# Reading a minibinder interface, substitution by substitution

The target is an ABM domain-containing protein from Eggerthellaceae.

Target sequence: MIKVVANHVVLESRIDEFLEAGRQMIEASSNDVGNVHYTLNKNVQRGNEFAIIEMWESQEALAAHMESDHFKKYAPLMGSMLVEEPAIDVYEEV

Starting minibinder: SEEEEEEEELLELMEKFERMAEDFYEEYREELEEGGGEEREEIEKGLYFALRYIFKIVKQLVEIRERRRERR

Computed backbone of the complex, before any changes:
Amino acid sequence: MIKVVANHVVLESRIDEFLEAGRQMIEASSNDVGNVHYTLNKNVQRGNEFAIIEMWESQEALAAHMESDHFKKYAPLMGSMLVEEPAIDVYEEV
Amino acid sequence: SEEEEEEEELLELMEKFERMAEDFYEEYREELEEGGGEEREEIEKGLYFALRYIFKIVKQLVEIRERRRERR
């Protein structure tokens, strides 16, 4: 089980647009083979920060997700609305 | 051997990363060639950050495998 936390610091003027792209990414990614969990989450202290929290059955499932059409479409679009590069942490369960 | 299989998997992930970078560039090639300065910069930032996302994941997956081998 692979767990990913991807934090996004979003340009405040682009938050609504970011969330719309994010909804489409979430919907498609939740249907990817081997996806266990894929949600977009708002930081309760900093309203322009949003974390995608992911769980994947395997490294292969995660790799296939990053090659998907929806990832290729929405990852650059979402990235274009950020203040800085996303902060990515990968976890394995203990 | 298990080590040879892991090295082959890591190489495959790196090759996928390189191919994905090429695919991202090709998907937006026309916008990059035709876009005005601000629009082009926005697209380039998005492509770069998406590639950084992939790179950070691949790097950490490789590190997990290396740490498991070192514990032995």

Every structure and binding effect described here is a computed prediction, not a measurement.

## 1. Lys45→Thr/Ala50→Leu

On the binder's second helix, Lys45 hydrogen-bonds to the target's backbone at Ser80 and Leu82, while Ala50 rests against target Ala75 and Pro76. What happens when both change?

Result: The predicted effect is negative. Thr45 only grazes target Gly79, and Leu50 meets Phe71 and Pro76. Lost hydrogen bonds, crowding or both may be responsible.

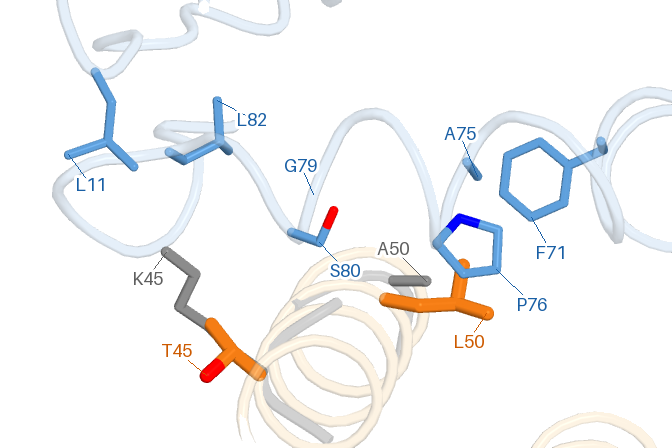
Lys45→Thr/Ala50→Leu near target Pro76 and Ser80, with old side chains gray, new ones orange and target residues blue. These views use one predicted model apiece and draw its polar contacts as dashes; the discussion ignores those that don't recur across predictions.

## 2. Tyr53→Phe

The starting design remains the current lead. Its Tyr53 hydrogen-bonds to target Glu54 and lies against Met66, Phe71 and Ile88. Does the hydroxyl matter?

Result: Predicted binding is essentially unchanged. Phe53 loses the bond but keeps the packing and adds target Pro86, suggesting the ring matters most.

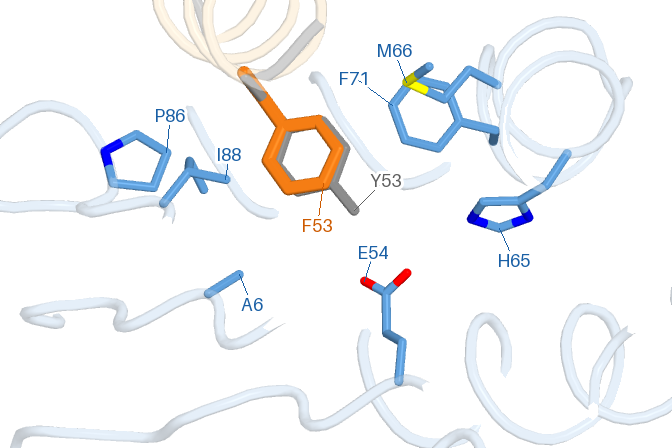
Tyr53→Phe among target Glu54, Met66, Phe71 and Ile88.

## 3. Ile64→Arg

Binder Ile64 only brushes target Val90 and Glu92. What does a long, positive side chain do here?

Result: The model finds no real difference, although Arg64 forms a salt bridge with target Glu92 and a hydrogen bond with Gln59. It is not kept.

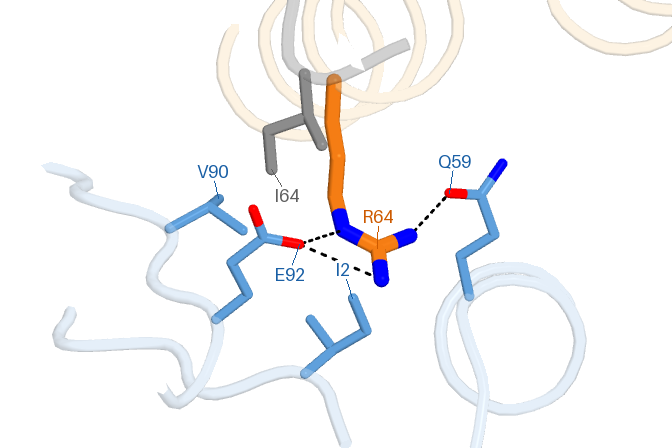
Ile64→Arg near target Gln59 and Glu92.

## 4. Arg19→His/Leu47→Phe

Binder Arg19, on the first helix, has no lasting target contact; Leu47 leans on target Pro76. How do rings fare here?

Result: The predicted effect is neutral. His19 stays clear of the target, and Phe47 simply takes over the Pro76 contact.

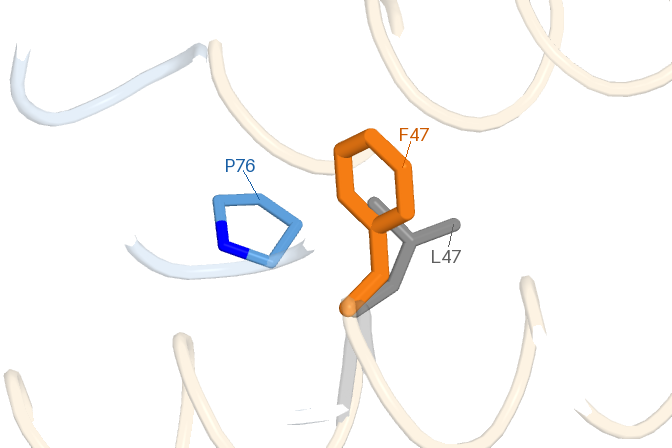
Leu47→Phe beside target Pro76.

## 5. Glu42→Ala

Binder Glu42 forms a salt bridge with target Arg14. Is that pairing needed?

Result: By the model, binding is about as likely as before. Ala42 merely skims target Ser80, so the bridge seems dispensable.

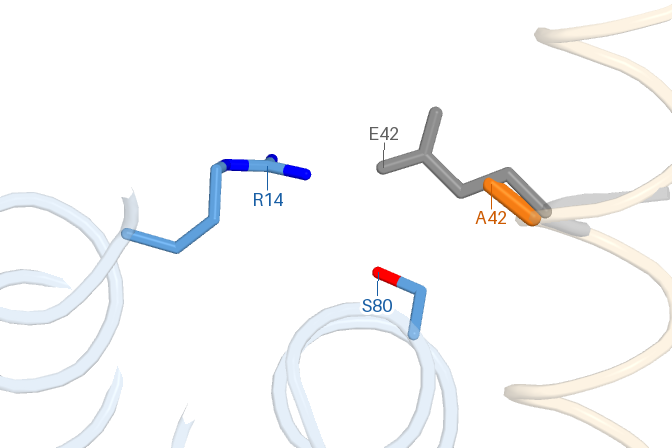
Glu42→Ala near target Arg14 and Ser80.

## 6. Glu27→Ile/Glu42→Lys

Binder Glu27 scarcely reaches target Lys72, and Glu42 pairs with Arg14. What if one turns hydrophobic and the other positive?

Result: The prediction holds level. Ile27 packs against target Lys72, while Lys42 sits near the like-charged Arg14. The effects may be small or may cancel.

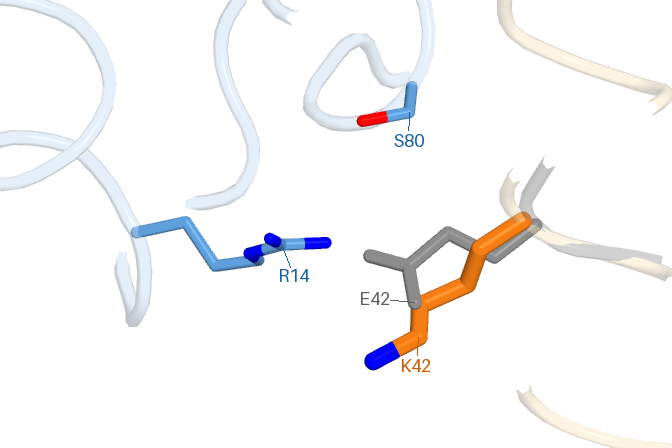
Glu42→Lys near target Arg14 and Ser80.

## 7. Glu42→Ile/Ala50→Gln

Binder Glu42 bridges to target Arg14, and Ala50 touches Ala75 and Pro76. How do a branched residue and a longer polar one compare?

Result: The predicted loss is large, and the binder cannot be placed reliably. Since position 42 tolerates other substitutions, crowding by Gln50 is the likelier, though unproven, cause.

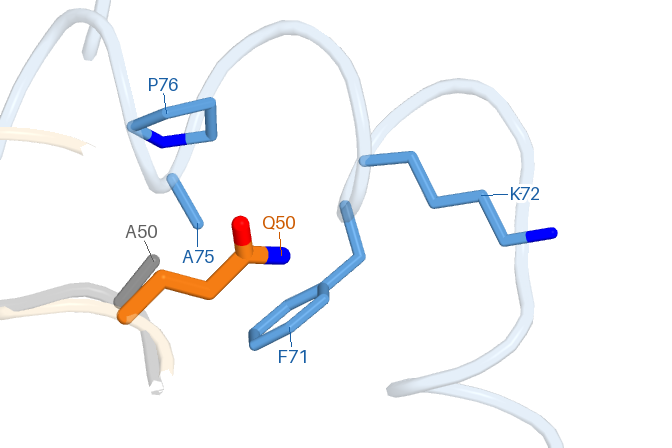
Ala50→Gln near target Phe71, Ala75 and Pro76.

## 8. Gly46→Leu/Leu61→Val

Binder Gly46 lightly contacts target Ala75, Pro76, Gly79 and Ser80; Leu61 packs against Ile2 and Gln59. What follows from enlarging one and shortening the other?

Result: The design is far less likely to bind, by the model, and its placement is uncertain. Leu46 may collide with the target helix, but Val61 could also contribute.

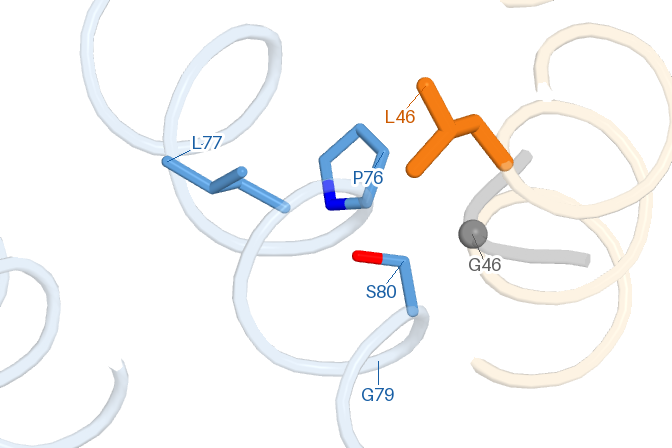
Gly46→Leu facing target Pro76, Gly79 and Ser80.

## 9. Lys59→Glu

Binder Lys59 has no persistent partner on the target. Does reversing its charge register?

Result: No meaningful change is predicted. Glu59 also lies outside the interface, which probably explains why.

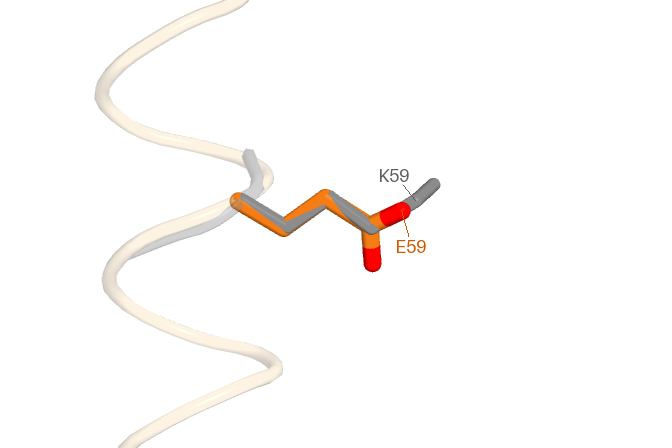
Lys59→Glu, with no target residue close enough to draw.

## 10. Phe24→Met/Ile64→Arg

Binder Phe24, on the first helix, lies against target Phe71, Lys72 and Pro76, while Ile64 brushes Val90 and Glu92. How do two flexible replacements fare?

Result: This is a predicted gain, and the design becomes the current lead. Met24 keeps the Lys72 and Pro76 contacts; Arg64 reaches target Ile2, Gln59 and Glu92. Binder Asp23 now packs against target Lys72, and Glu27 and Tyr28 against Lys73. Arg64 alone is neutral in step 3, so methionine, alone or with arginine, may let the first helix settle closer.

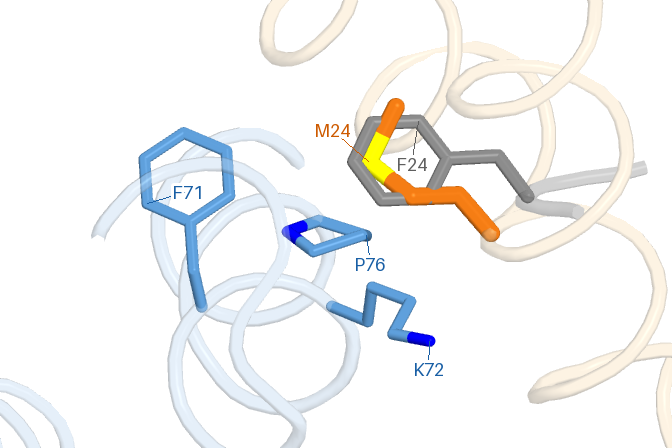
Phe24→Met beside target Phe71, Lys72 and Pro76.

## 11. Arg64→Tyr

The current lead's Arg64 touches target Ile2, hydrogen-bonds to Gln59 and pairs with Glu92. Is its charge required?

Result: The predicted effect is negligible. Tyr64 packs against and hydrogen-bonds to Glu92, apparently an adequate alternative. The lead keeps arginine.

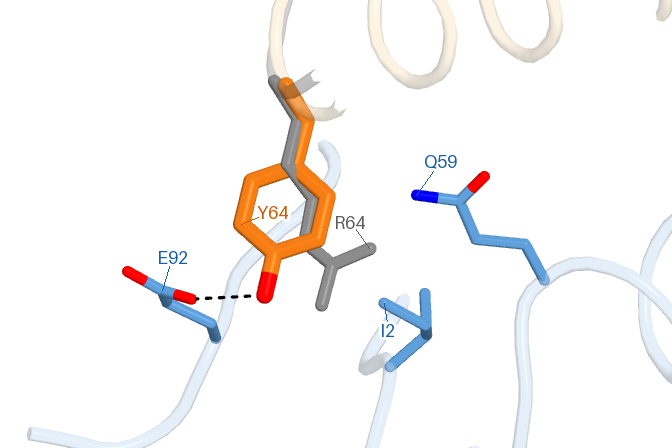
Arg64→Tyr near target Ile2, Gln59 and Glu92.

## 12. Asp23→Glu/Arg64→Tyr

Binder Asp23 forms a salt bridge with target Lys72, as Arg64 does with Glu92. What does a longer acid do alongside tyrosine?

Result: Neither gain nor loss is predicted. Glu23 preserves the bridge and Tyr64 again engages Glu92, so either acid seems to serve.

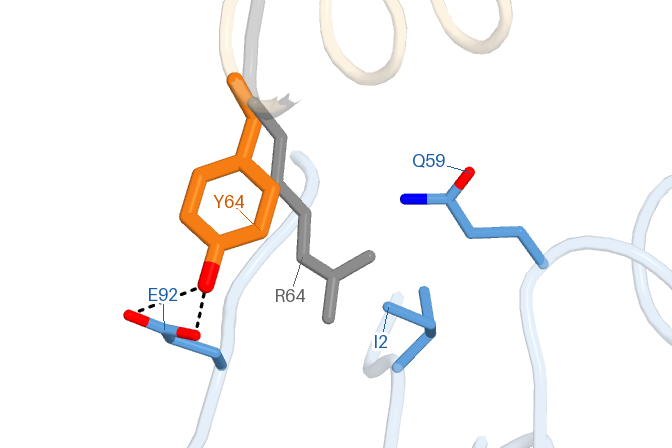
Arg64→Tyr, from the paired substitution, near target Gln59 and Glu92.

## 13. Glu27→Lys/Phe49→Val

Binder Glu27 touches target Lys73. Phe49 spreads across target Gly79 and the loop residues Leu82, Glu84, Glu85 and Pro86. What do a charge reversal and a smaller hydrophobe bring?

Result: The predicted effect is strongly negative. Val49 reaches only Gly79 and Pro86, and Lys27 leaves Lys73. Lost loop coverage and repulsion between lysines are both plausible causes.

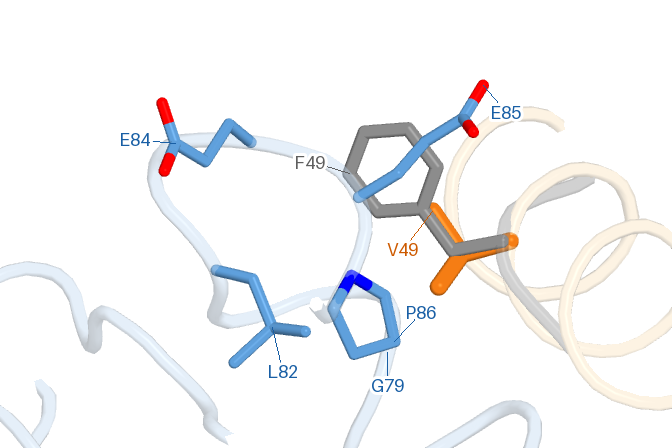
Phe49→Val against target Gly79, Leu82, Glu85 and Pro86.

## 14. Ala50→Gly

Binder Ala50 sets its methyl group against target Ala75 and Pro76. What happens without it?

Result: Predicted binding stays much the same. Gly50 makes no stable contact, suggesting the methyl contributes little.

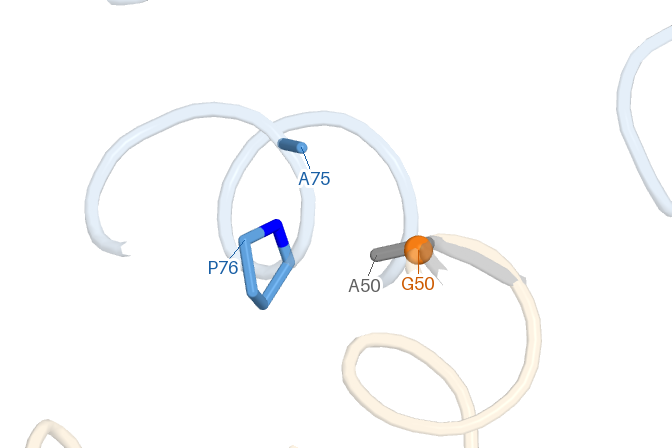
Ala50→Gly beside target Ala75 and Pro76.

## 15. Leu47→Ile

Binder Leu47 rests on target Pro76. Does moving the side chain's branch point matter?

Result: The model rates this design more likely to bind, making it the current lead. Ile47 still touches Pro76, while binder Met24 gains target Phe71 and Met20 loses Met66. Subtle repacking may help, but the contacts offer no clear explanation.

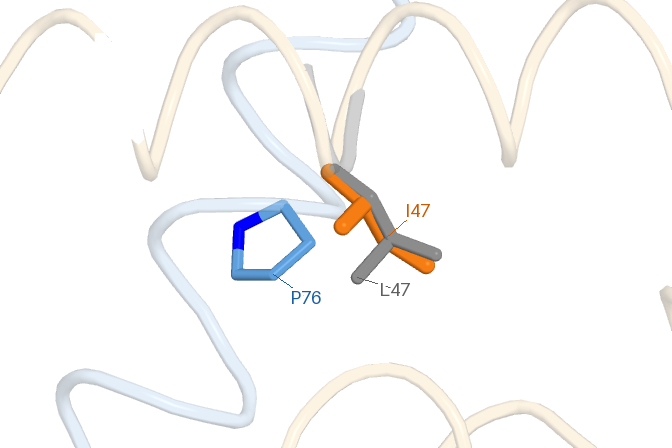
Leu47→Ile beside target Pro76.

## 16. Ala50→Val

With Ile47 in place, binder Ala50 still meets target Ala75 and Pro76. How does a slightly larger residue fare?

Result: The outcome is a predicted loss. Val50 adds a contact with target Phe71, but binder Met24 loses its own. Together with steps 1, 7 and 14, this suggests room for only the smallest residues.

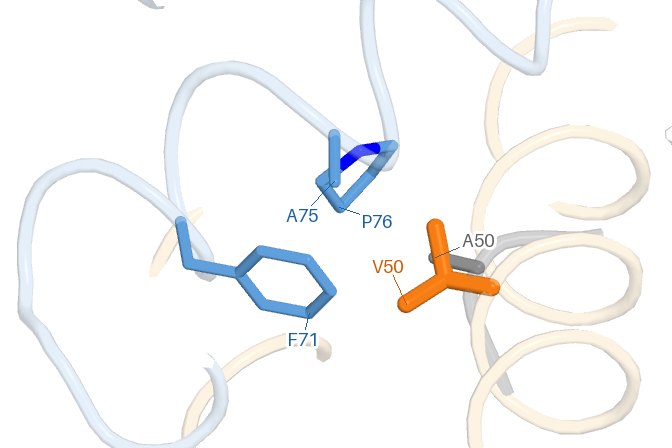
Ala50→Val among target Phe71, Ala75 and Pro76.

## 17. Leu32→Ile/Ile57→Val

Binder Leu32 makes no regular target contact; Ile57 nestles against target Leu62, Met66 and Ile88. Do these conservative substitutions count?

Result: The prediction hardly moves. Ile32 remains uninvolved, and Val57 trades target Ile88 for Val90, probably preserving enough hydrophobic packing.

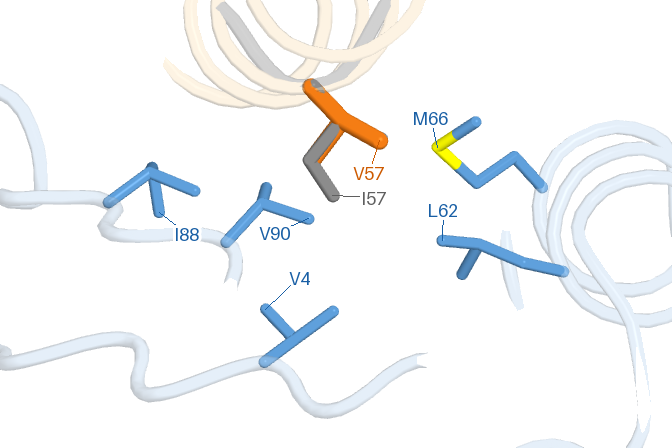
Ile57→Val among target Leu62, Met66, Ile88 and Val90.

## 18. Glu27→Ala/Phe49→Ser

Binder Glu27 meets target Lys73, and Phe49 covers the surface from Gly79 to Pro86. What if both shrink?

Result: Binding is less likely, by the model. Ala27 loses contact, Ser49 retains only Gly79, and binder Lys45 releases target Ser80. Losing the ring probably hurts, although here, as in step 13, position 27 changes too.

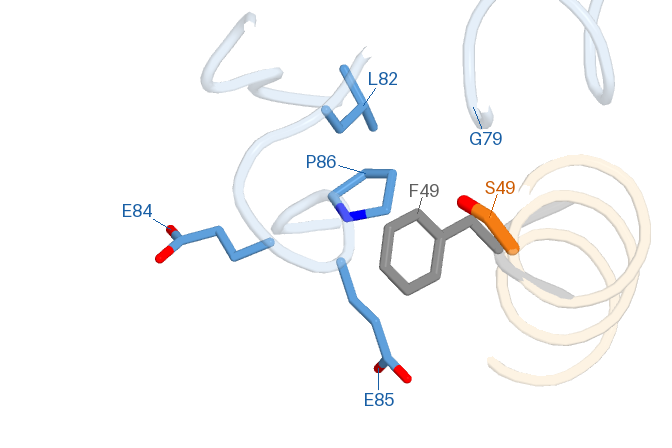
Phe49→Ser near target Gly79, Leu82, Glu85 and Pro86.

## What this target wants from a binder

The best design comes from step 15 and carries Phe24→Met/Leu47→Ile/Ile64→Arg. It is far more likely to bind than the start, by the model, and its interface is confidently predicted.

Final sequence: SEEEEEEEELLELMEKFERMAEDMYEEYREELEEGGGEEREEIEKGIYFALRYIFKIVKQLVERRERRRERR

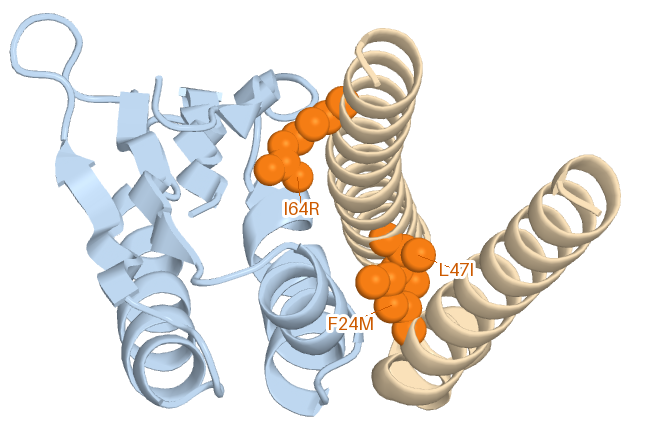
The final complex, with the target pale blue, the binder pale orange and the changed side chains as orange spheres.

The predictions favor a hydrophobic center on the binder's second helix. An aromatic residue at 53, with Ile54 and isoleucine or valine at 57, covers target Leu62, Met66, Phe71 and Ile88. Ile47 and the first helix's Met24 meet target Pro76, and a broad ring at 49 appears to suit the loop around Glu85.

Around this center, binder Lys45, Lys56 and Gln60 hydrogen-bond to the target's backbone, though none is tested alone. Charged contacts look more flexible: binder position 23 accepts either acid opposite target Lys72, position 64 takes arginine or tyrosine opposite Glu92, and the bridge from 42 to Arg14 seems optional.

The predictions disfavor anything larger than alanine at binder position 50. Less certainly, because the evidence comes from paired substitutions, they disfavor bulk at 46, lysine at 27, and shortening Lys45, Phe49 or Leu61.